# Tuning an antibody Fv against an Actinomycetota acyltransferase

The starting design is an antibody Fv that finds no settled position on its target, an acyltransferase from Actinomycetota, possibly just one domain of it. All structures and outcomes here are predicted, and real binding may differ.

Target: MFPQTTIFGEKYIRIGTDTMIGSNVALSAGMMPGQECFSDPVVSIGDRVLIGRGSGIVGHLSIVIEDDVWTGHNVYITDQNQDHVE

Starting design: VH: EVQLVESGGGLVQPGGSLRLSCAASGFTLDDAIMHWVRQAPGKGLEWVASISSNIDVTYYADSVKGRFTISADTSKNTAYLQMNSLRAEDTAVYYCARTSARRSSGGLDYWGQGTLVTVSS VL: DIQMTQSPSSLSASVGDRVTITCRASQSIRNYLAWYQQKPGKAPKLLIYSASTLQSGVPSRFSGSRSGTDFTLTISSLQPEDFATYYCQQDFRYFVLTFGQGTKVEIK

Backbone model:
Amino acid sequence: MFPQTTIFGEKYIRIGTDTMIGSNVALSAGMMPGQECFSDPVVSIGDRVLIGRGSGIVGHLSIVIEDDVWTGHNVYITDQNQDHVE
Amino acid sequence: EVQLVESGGGLVQPGGSLRLSCAASGFTLDDAIMHWVRQAPGKGLEWVASISSNIDVTYYADSVKGRFTISADTSKNTAYLQMNSLRAEDTAVYYCARTSARRSSGGLDYWGQGTLVTVSS
Amino acid sequence: DIQMTQSPSSLSASVGDRVTITCRASQSIRNYLAWYQQKPGKAPKLLIYSASTLQSGVPSRFSGSRSGTDFTLTISSLQPEDFATYYCQQDFRYFVLTFGQGTKVEIK
Repeated sequence: MFPQTTIFGEKYIRIGTDTMIGSNVALSAGMMPGQECFSDPVVSIGDRVLIGRGSGIVGHLSIVIEDDVWTGHNVYITDQNQDHVE
Repeated sequence: EVQLVESGGGLVQPGGSLRLSCAASGFTLDDAIMHWVRQAPGKGLEWVASISSNIDVTYYADSVKGRFTISADTSKNTAYLQMNSLRAEDTAVYYCARTSARRSSGGLDYWGQGTLVTVSS
Repeated sequence: DIQMTQSPSSLSASVGDRVTITCRASQSIRNYLAWYQQKPGKAPKLLIYSASTLQSGVPSRFSGSRSGTDFTLTISSLQPEDFATYYCQQDFRYFVLTFGQGTKVEIK
């Protein structure tokens, strides 16, 4: 259980092992109106990722965060055309 | 120019308390995981505690859980180890060290010089 | 818990010798292993991370390798300044660190 994390569309979100998520993080995965979702999962977070407090990850098509990525706090990550975050 | 400087070591009786400080420069604590690692005289390295202010978590070795508290003051860029209920087996040189955000799987790239804690009657 | 078993506990070698130190993890830690050098009275110094990546400023005579859960630190040609104790450390967990017991390298 990640403390104080808001999750929407969790069936489209994959989170790897030993990944840690800070407080007040929002994770959201879902299609926009009129969109057909083509990525399963829409949000893929790798192993050993650290997501800083107050951050948001909002996917509609495909967001991939590779293993060992650290974000800073209050970071917003979203897709427009399948982005890759390293 | 990354530097870690420990302070606060000394001689203390069993059951006593001591607070160690680790002043960091050349980086911000939010960009690292900070660790305390100790070394008893003539012995190997033993991990004690870790803190990430970026994700607000702390972890402790079983041998110190309930007695030691790791903390950080990001405004002073300083980590602390509050040691209570000290025992003879806590006698060691205490190092602070970091895991850098830029090398999240790159080991402990910077260490302080160490501060000696002696627990003896 | 992940245990790191390091061997040998000590060794003696001459300047110019090839020195090999091994470390075995009690479970898979992928390539998340670091090697440190510690001289008497000094803090440890990072030599190698991610099993085989040389830390900046470390001489190229140091190298690391992995075979499964077995990890090796090699010094290709031992120098007088390499007299020290060497530690492996599993870097698989960010917050629960485990060190090998150390290998003391003495120069004849």

HC and LC mark the antibody's heavy and light chains, each numbered sequentially rather than by an antibody scheme. Each step is built on, and compared with, the best design so far.

## Step 1: HC A101L

The HC A101L variant shows poorer predicted binding. Leucine adds hydrophobic bulk to CDR-H3, but neither version docks reliably, so no contacts explain the loss.

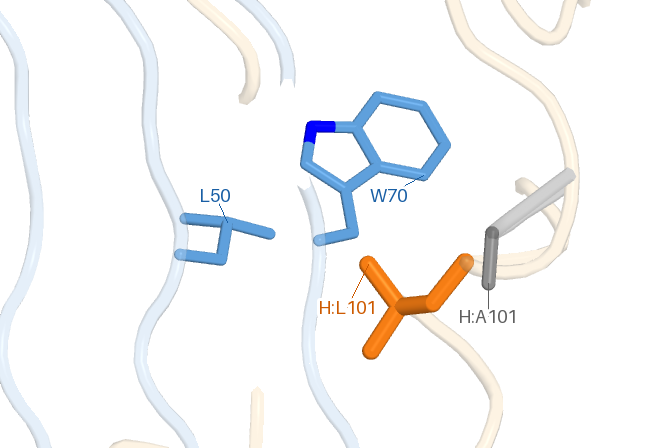
HC A101L, with the old side chain gray, the new one orange, and target L50 and W70 blue. Only one of the repeated predictions is pictured each time, with dashes for its possible hydrogen bonds; the text follows the consensus of the predictions, so the two can differ.

## Step 2: HC I33D+S104D

With HC I33D+S104D, the modelled grip is looser than before. CDR-H1 and CDR-H3 each gain a negative charge, but the Fv remains unsettled and neither aspartate can be singled out.

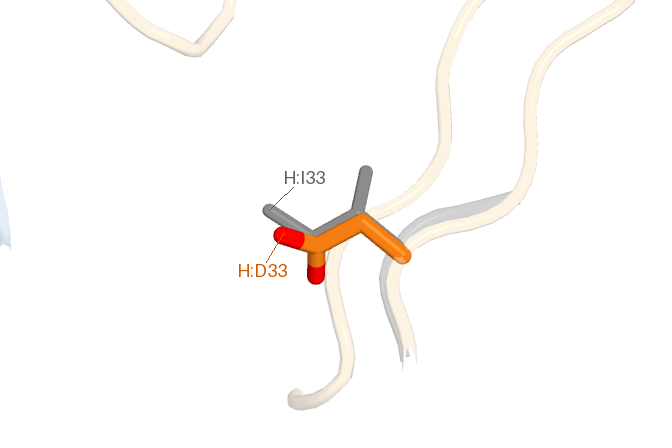
HC I33D, with the old binder laid onto the new pose and no target residue near enough to draw.

## Step 3: HC S53E+S100W + LC R30N

Under HC S53E+S100W + LC R30N, the interface is expected to weaken. The loops gain an acid and a large ring and lose a positive charge, still without a placement worth interpreting.

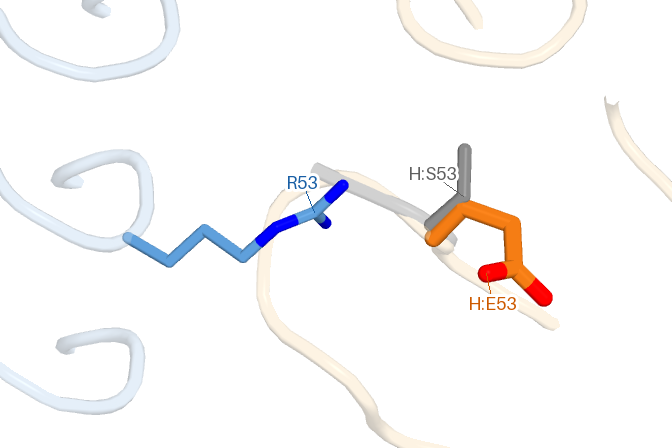
HC S53E with target R53.

## Step 4: HC Y59R

The HC Y59R variant shows essentially unchanged predicted binding. Trading a CDR-H2 ring for a flexible cation leaves the docking uncertain, and the starting design stays.

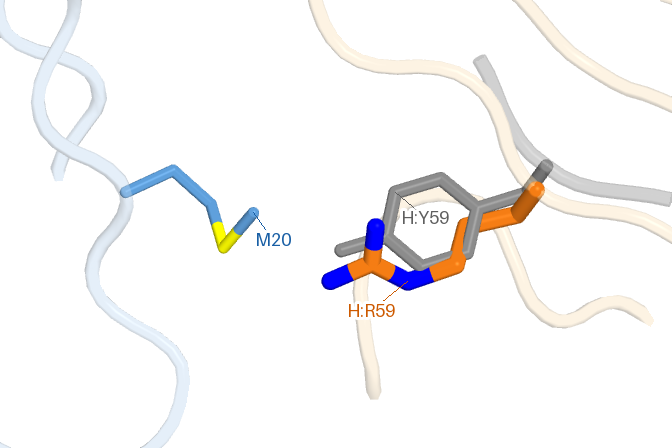
HC Y59R with target M20.

## Step 5: HC I55L + LC F92L

With HC I55L + LC F92L, the computed grip is tighter, and both edits carry forward. The Fv now has a defined seat on the target's loops. In CDR-H2, HC L55 lies against target M20, G22 and L50 and makes a backbone-to-backbone hydrogen bond with S23. In CDR-L3, LC L92 meets target D18 and R48, its backbone bonding to R48.

Both edits change shape while staying hydrophobic, which suggests a better steric fit, though we cannot divide the credit.

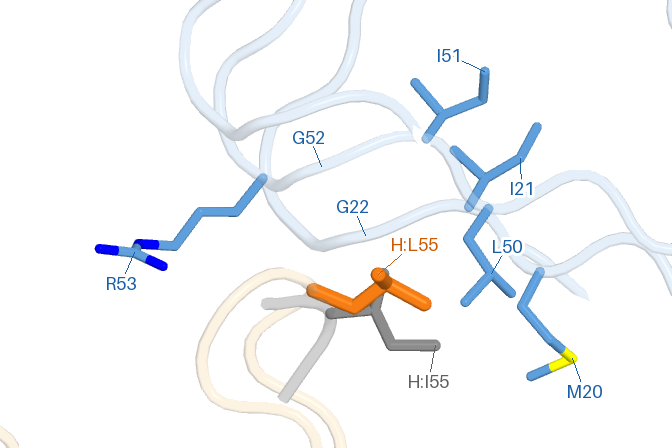
HC I55L among target M20, I21, G22, L50, I51, G52 and R53.

## Step 6: LC Y32E

Under LC Y32E, the predicted interface becomes far weaker. This CDR-L1 tyrosine rests on target R48 and hydrogen-bonds to D68; with glutamate, reliable docking disappears. An acid might seem a good partner for R48, but it gives up the ring and probably repels D68.

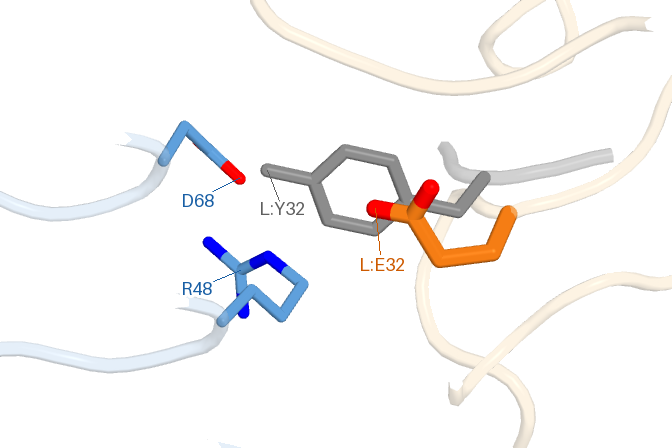
LC Y32E with target R48 and D68.

## Step 7: HC A32S+L55N + LC Y32D

The HC A32S+L55N + LC Y32D variant shows much poorer computed binding and loses its seat. HC A32 only grazes target W70, so the other edits are likelier causes. Asparagine puts a polar amide where HC L55 meets target M20 and L50, and aspartate again brings an acid toward target D68.

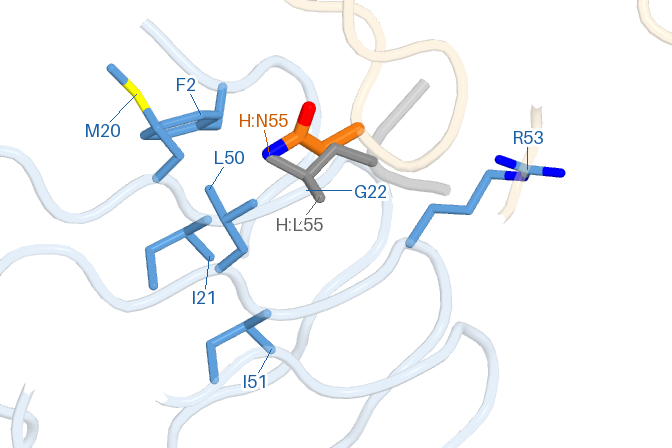
HC L55N among target F2, M20, I21, G22, L50, I51 and R53.

## Step 8: HC D31T + LC Y32Q+L92F

With HC D31T + LC Y32Q+L92F, the modelled grip is far looser, and no dependable placement remains. HC D31 has little contact to lose, just a brush with target W70. Both LC edits alter residues lying against target R48, so disruption there is plausible, even without an added acid.

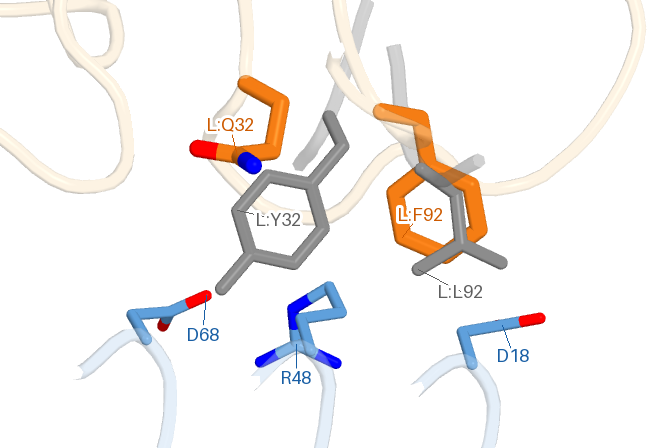
LC L92F and Y32Q with target D18, R48 and D68.

## Step 9: HC L55F

Under HC L55F, the interface is predicted to weaken sharply. Leucine fits against target M20, G22 and L50, whereas phenylalanine alone unsettles the whole complex. Hydrophobicity seems insufficient here: the ring is probably too large or rigid for the space.

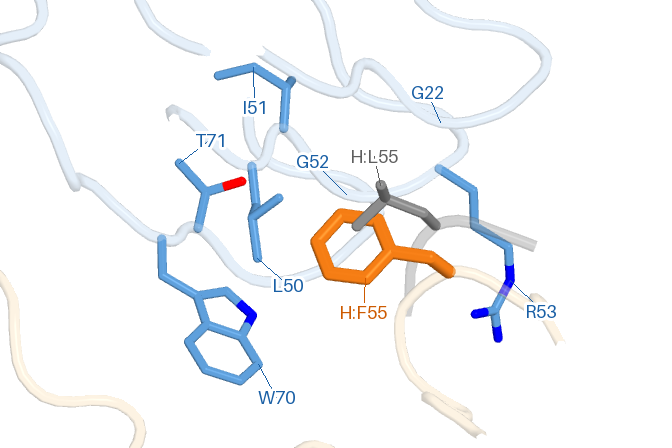
HC L55F among target G22, L50, I51, G52, R53, W70 and T71.

## Step 10: HC S53E+Y59V + LC Y94F

The HC S53E+Y59V + LC Y94F variant shows poorer modelled binding. HC E53 keeps the backbone bond to target R53, but the shorter HC V59 no longer reaches target M20. LC F94 stays against target R48 and L50 while losing tyrosine's hydrogen bonds to the R48 backbone and W70, along with its W70 packing.

Elsewhere, HC N54 loses a backbone bond to target R53 and LC L92 loses its packing against R48. A new contact between HC V57 and target F2 apparently cannot compensate.

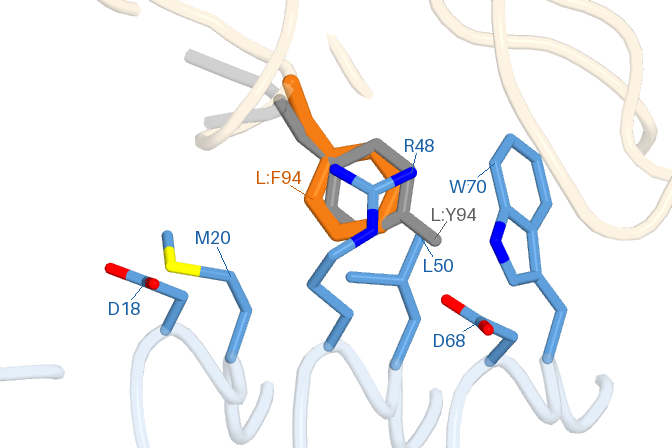
LC Y94F among target D18, M20, R48, L50, D68 and W70.

## Step 11: HC A101R

The HC A101R variant's predicted grip is tighter, and the edit is kept. Alanine already touches target W70; arginine preserves that contact and adds a hydrogen bond to the W70 backbone. Reach combined with a hydrogen-bond donor probably explains the gain. The leucine of step 1 has no such donor, although it was tried before the Fv had settled.

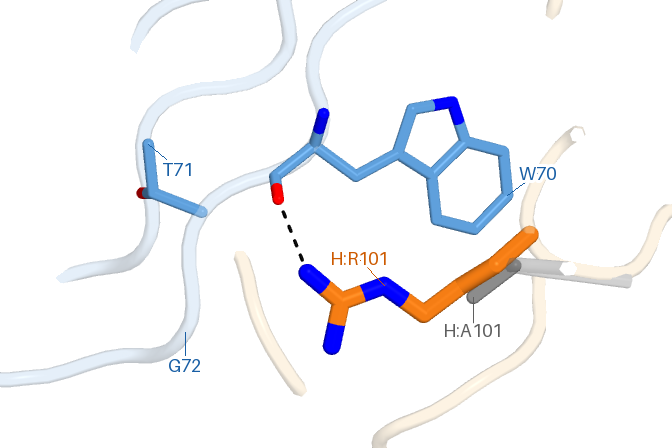
HC A101R with target W70, T71 and G72.

## Step 12: HC T99I + LC Y94F

Under HC T99I + LC Y94F, the computed interface becomes weaker. HC T99 sits against target W70, which isoleucine only skims. LC F94 again forfeits both hydrogen bonds and its W70 contact, and HC N54 again loses a bond to target R53. HC L55 gains target G52 and LC R93 gains target D18, seemingly too little in return. The repeated losses implicate the tyrosine hydroxyl, though neither step isolates it.

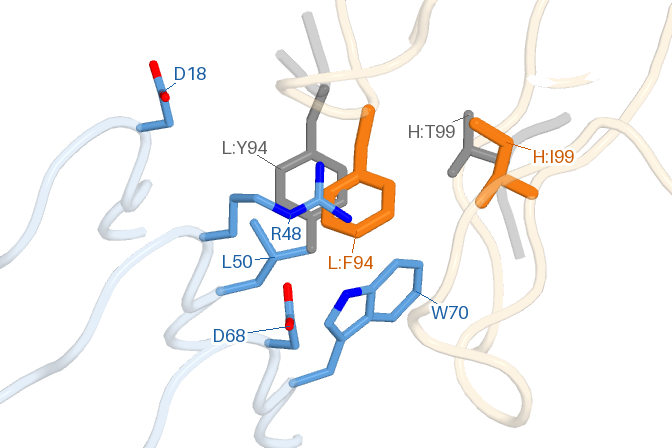
LC Y94F and HC T99I with target D18, R48, L50, D68 and W70.

## Step 13: LC Y32R

The LC Y32R variant shows far poorer predicted binding. Tyrosine by now hydrogen-bonds to both target R48 and D68, while arginine holds neither, perhaps because R48 repels it. The salt bridge from LC R30 to target D47 also goes, as do contacts from LC D91 and L92, despite some new packing elsewhere. Both charges have now fared badly here.

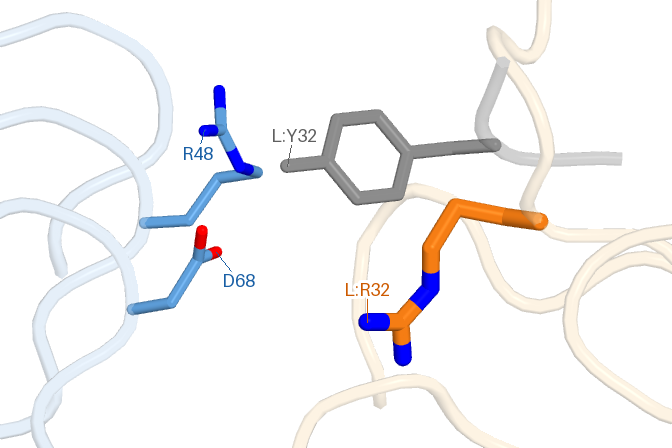
LC Y32R with target R48 and D68.

## Step 14: HC N54D+S104I + LC D91I

With HC N54D+S104I + LC D91I, the modelled grip tightens, and all three edits carry forward. HC D54 retains the backbone bonds to target R53 and loses one to T71, but gains packing and hydrogen bonds with W70 and H73. HC I104 lies across target D68, V69 and W70, where serine makes no lasting contact. HC L55 also picks up target G52 and W70.

LC I91 gives up a backbone bond to target R48, so the HC edits look the likelier contributors, though none is tested alone.

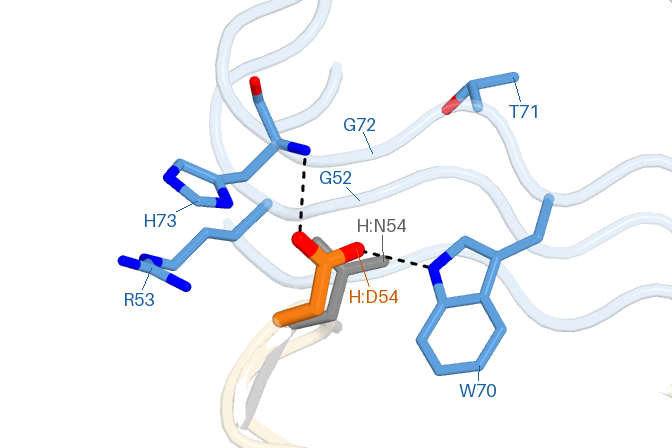
HC N54D among target G52, R53, W70, T71, G72 and H73.

## Step 15: HC Y59W + LC R30Y+Y94K

Under HC Y59W + LC R30Y+Y94K, the interface is expected to become much weaker, and the docking turns uncertain. Three contacts are disturbed together: HC Y59 on target M20, the LC R30 salt bridge to target D47, and LC Y94 on target R48 and L50. Lysine near R48 may add repulsion, but the cause is unresolved.

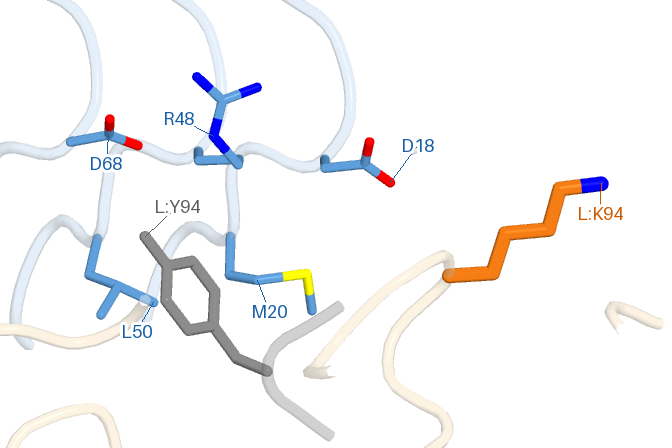
LC Y94K, with the variant laid onto the earlier design's pose, among target D18, M20, R48, L50 and D68.

## The final design

The best design overall comes from step 14 and carries HC N54D+I55L+A101R+S104I + LC D91I+F92L. Its predicted binding is far better than the starting design's, with moderate confidence in the interface.

Final design: VH: EVQLVESGGGLVQPGGSLRLSCAASGFTLDDAIMHWVRQAPGKGLEWVASISSDLDVTYYADSVKGRFTISADTSKNTAYLQMNSLRAEDTAVYYCARTSRRRISGGLDYWGQGTLVTVSS VL: DIQMTQSPSSLSASVGDRVTITCRASQSIRNYLAWYQQKPGKAPKLLIYSASTLQSGVPSRFSGSRSGTDFTLTISSLQPEDFATYYCQQILRYFVLTFGQGTKVEIK

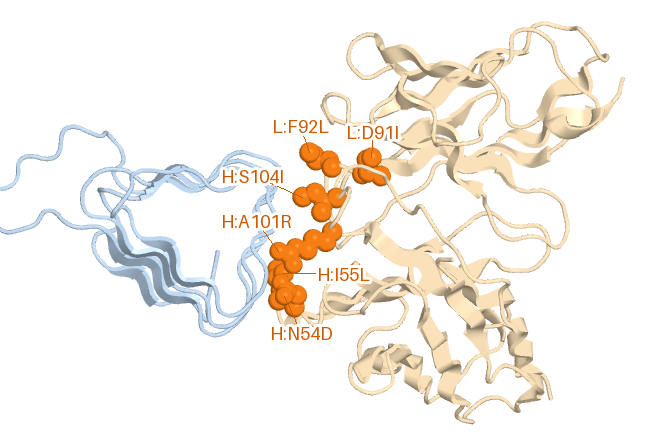
The final complex, with the target pale blue, the binder pale orange, and side chains that differ from the start as orange spheres.

## What this target wants

The predictions favor leucine at HC 55, against target M20, G22 and L50, and tyrosine at LC 32, bridging target R48 and D68. Around target W70 they favor a long hydrogen-bond donor, arginine, at HC 101.

Combined edits give more tentative support to aspartate at HC 54 and isoleucine at HC 104, both on target W70, and to leucine at LC 92. They also suggest keeping the tyrosines at LC 94 and HC 59, and the LC R30 salt bridge.

The predictions argue against an aromatic ring at HC 55 and either charge at LC 32. A polar side chain at HC 55 and loss of the LC Y94 hydroxyl are probably also best avoided.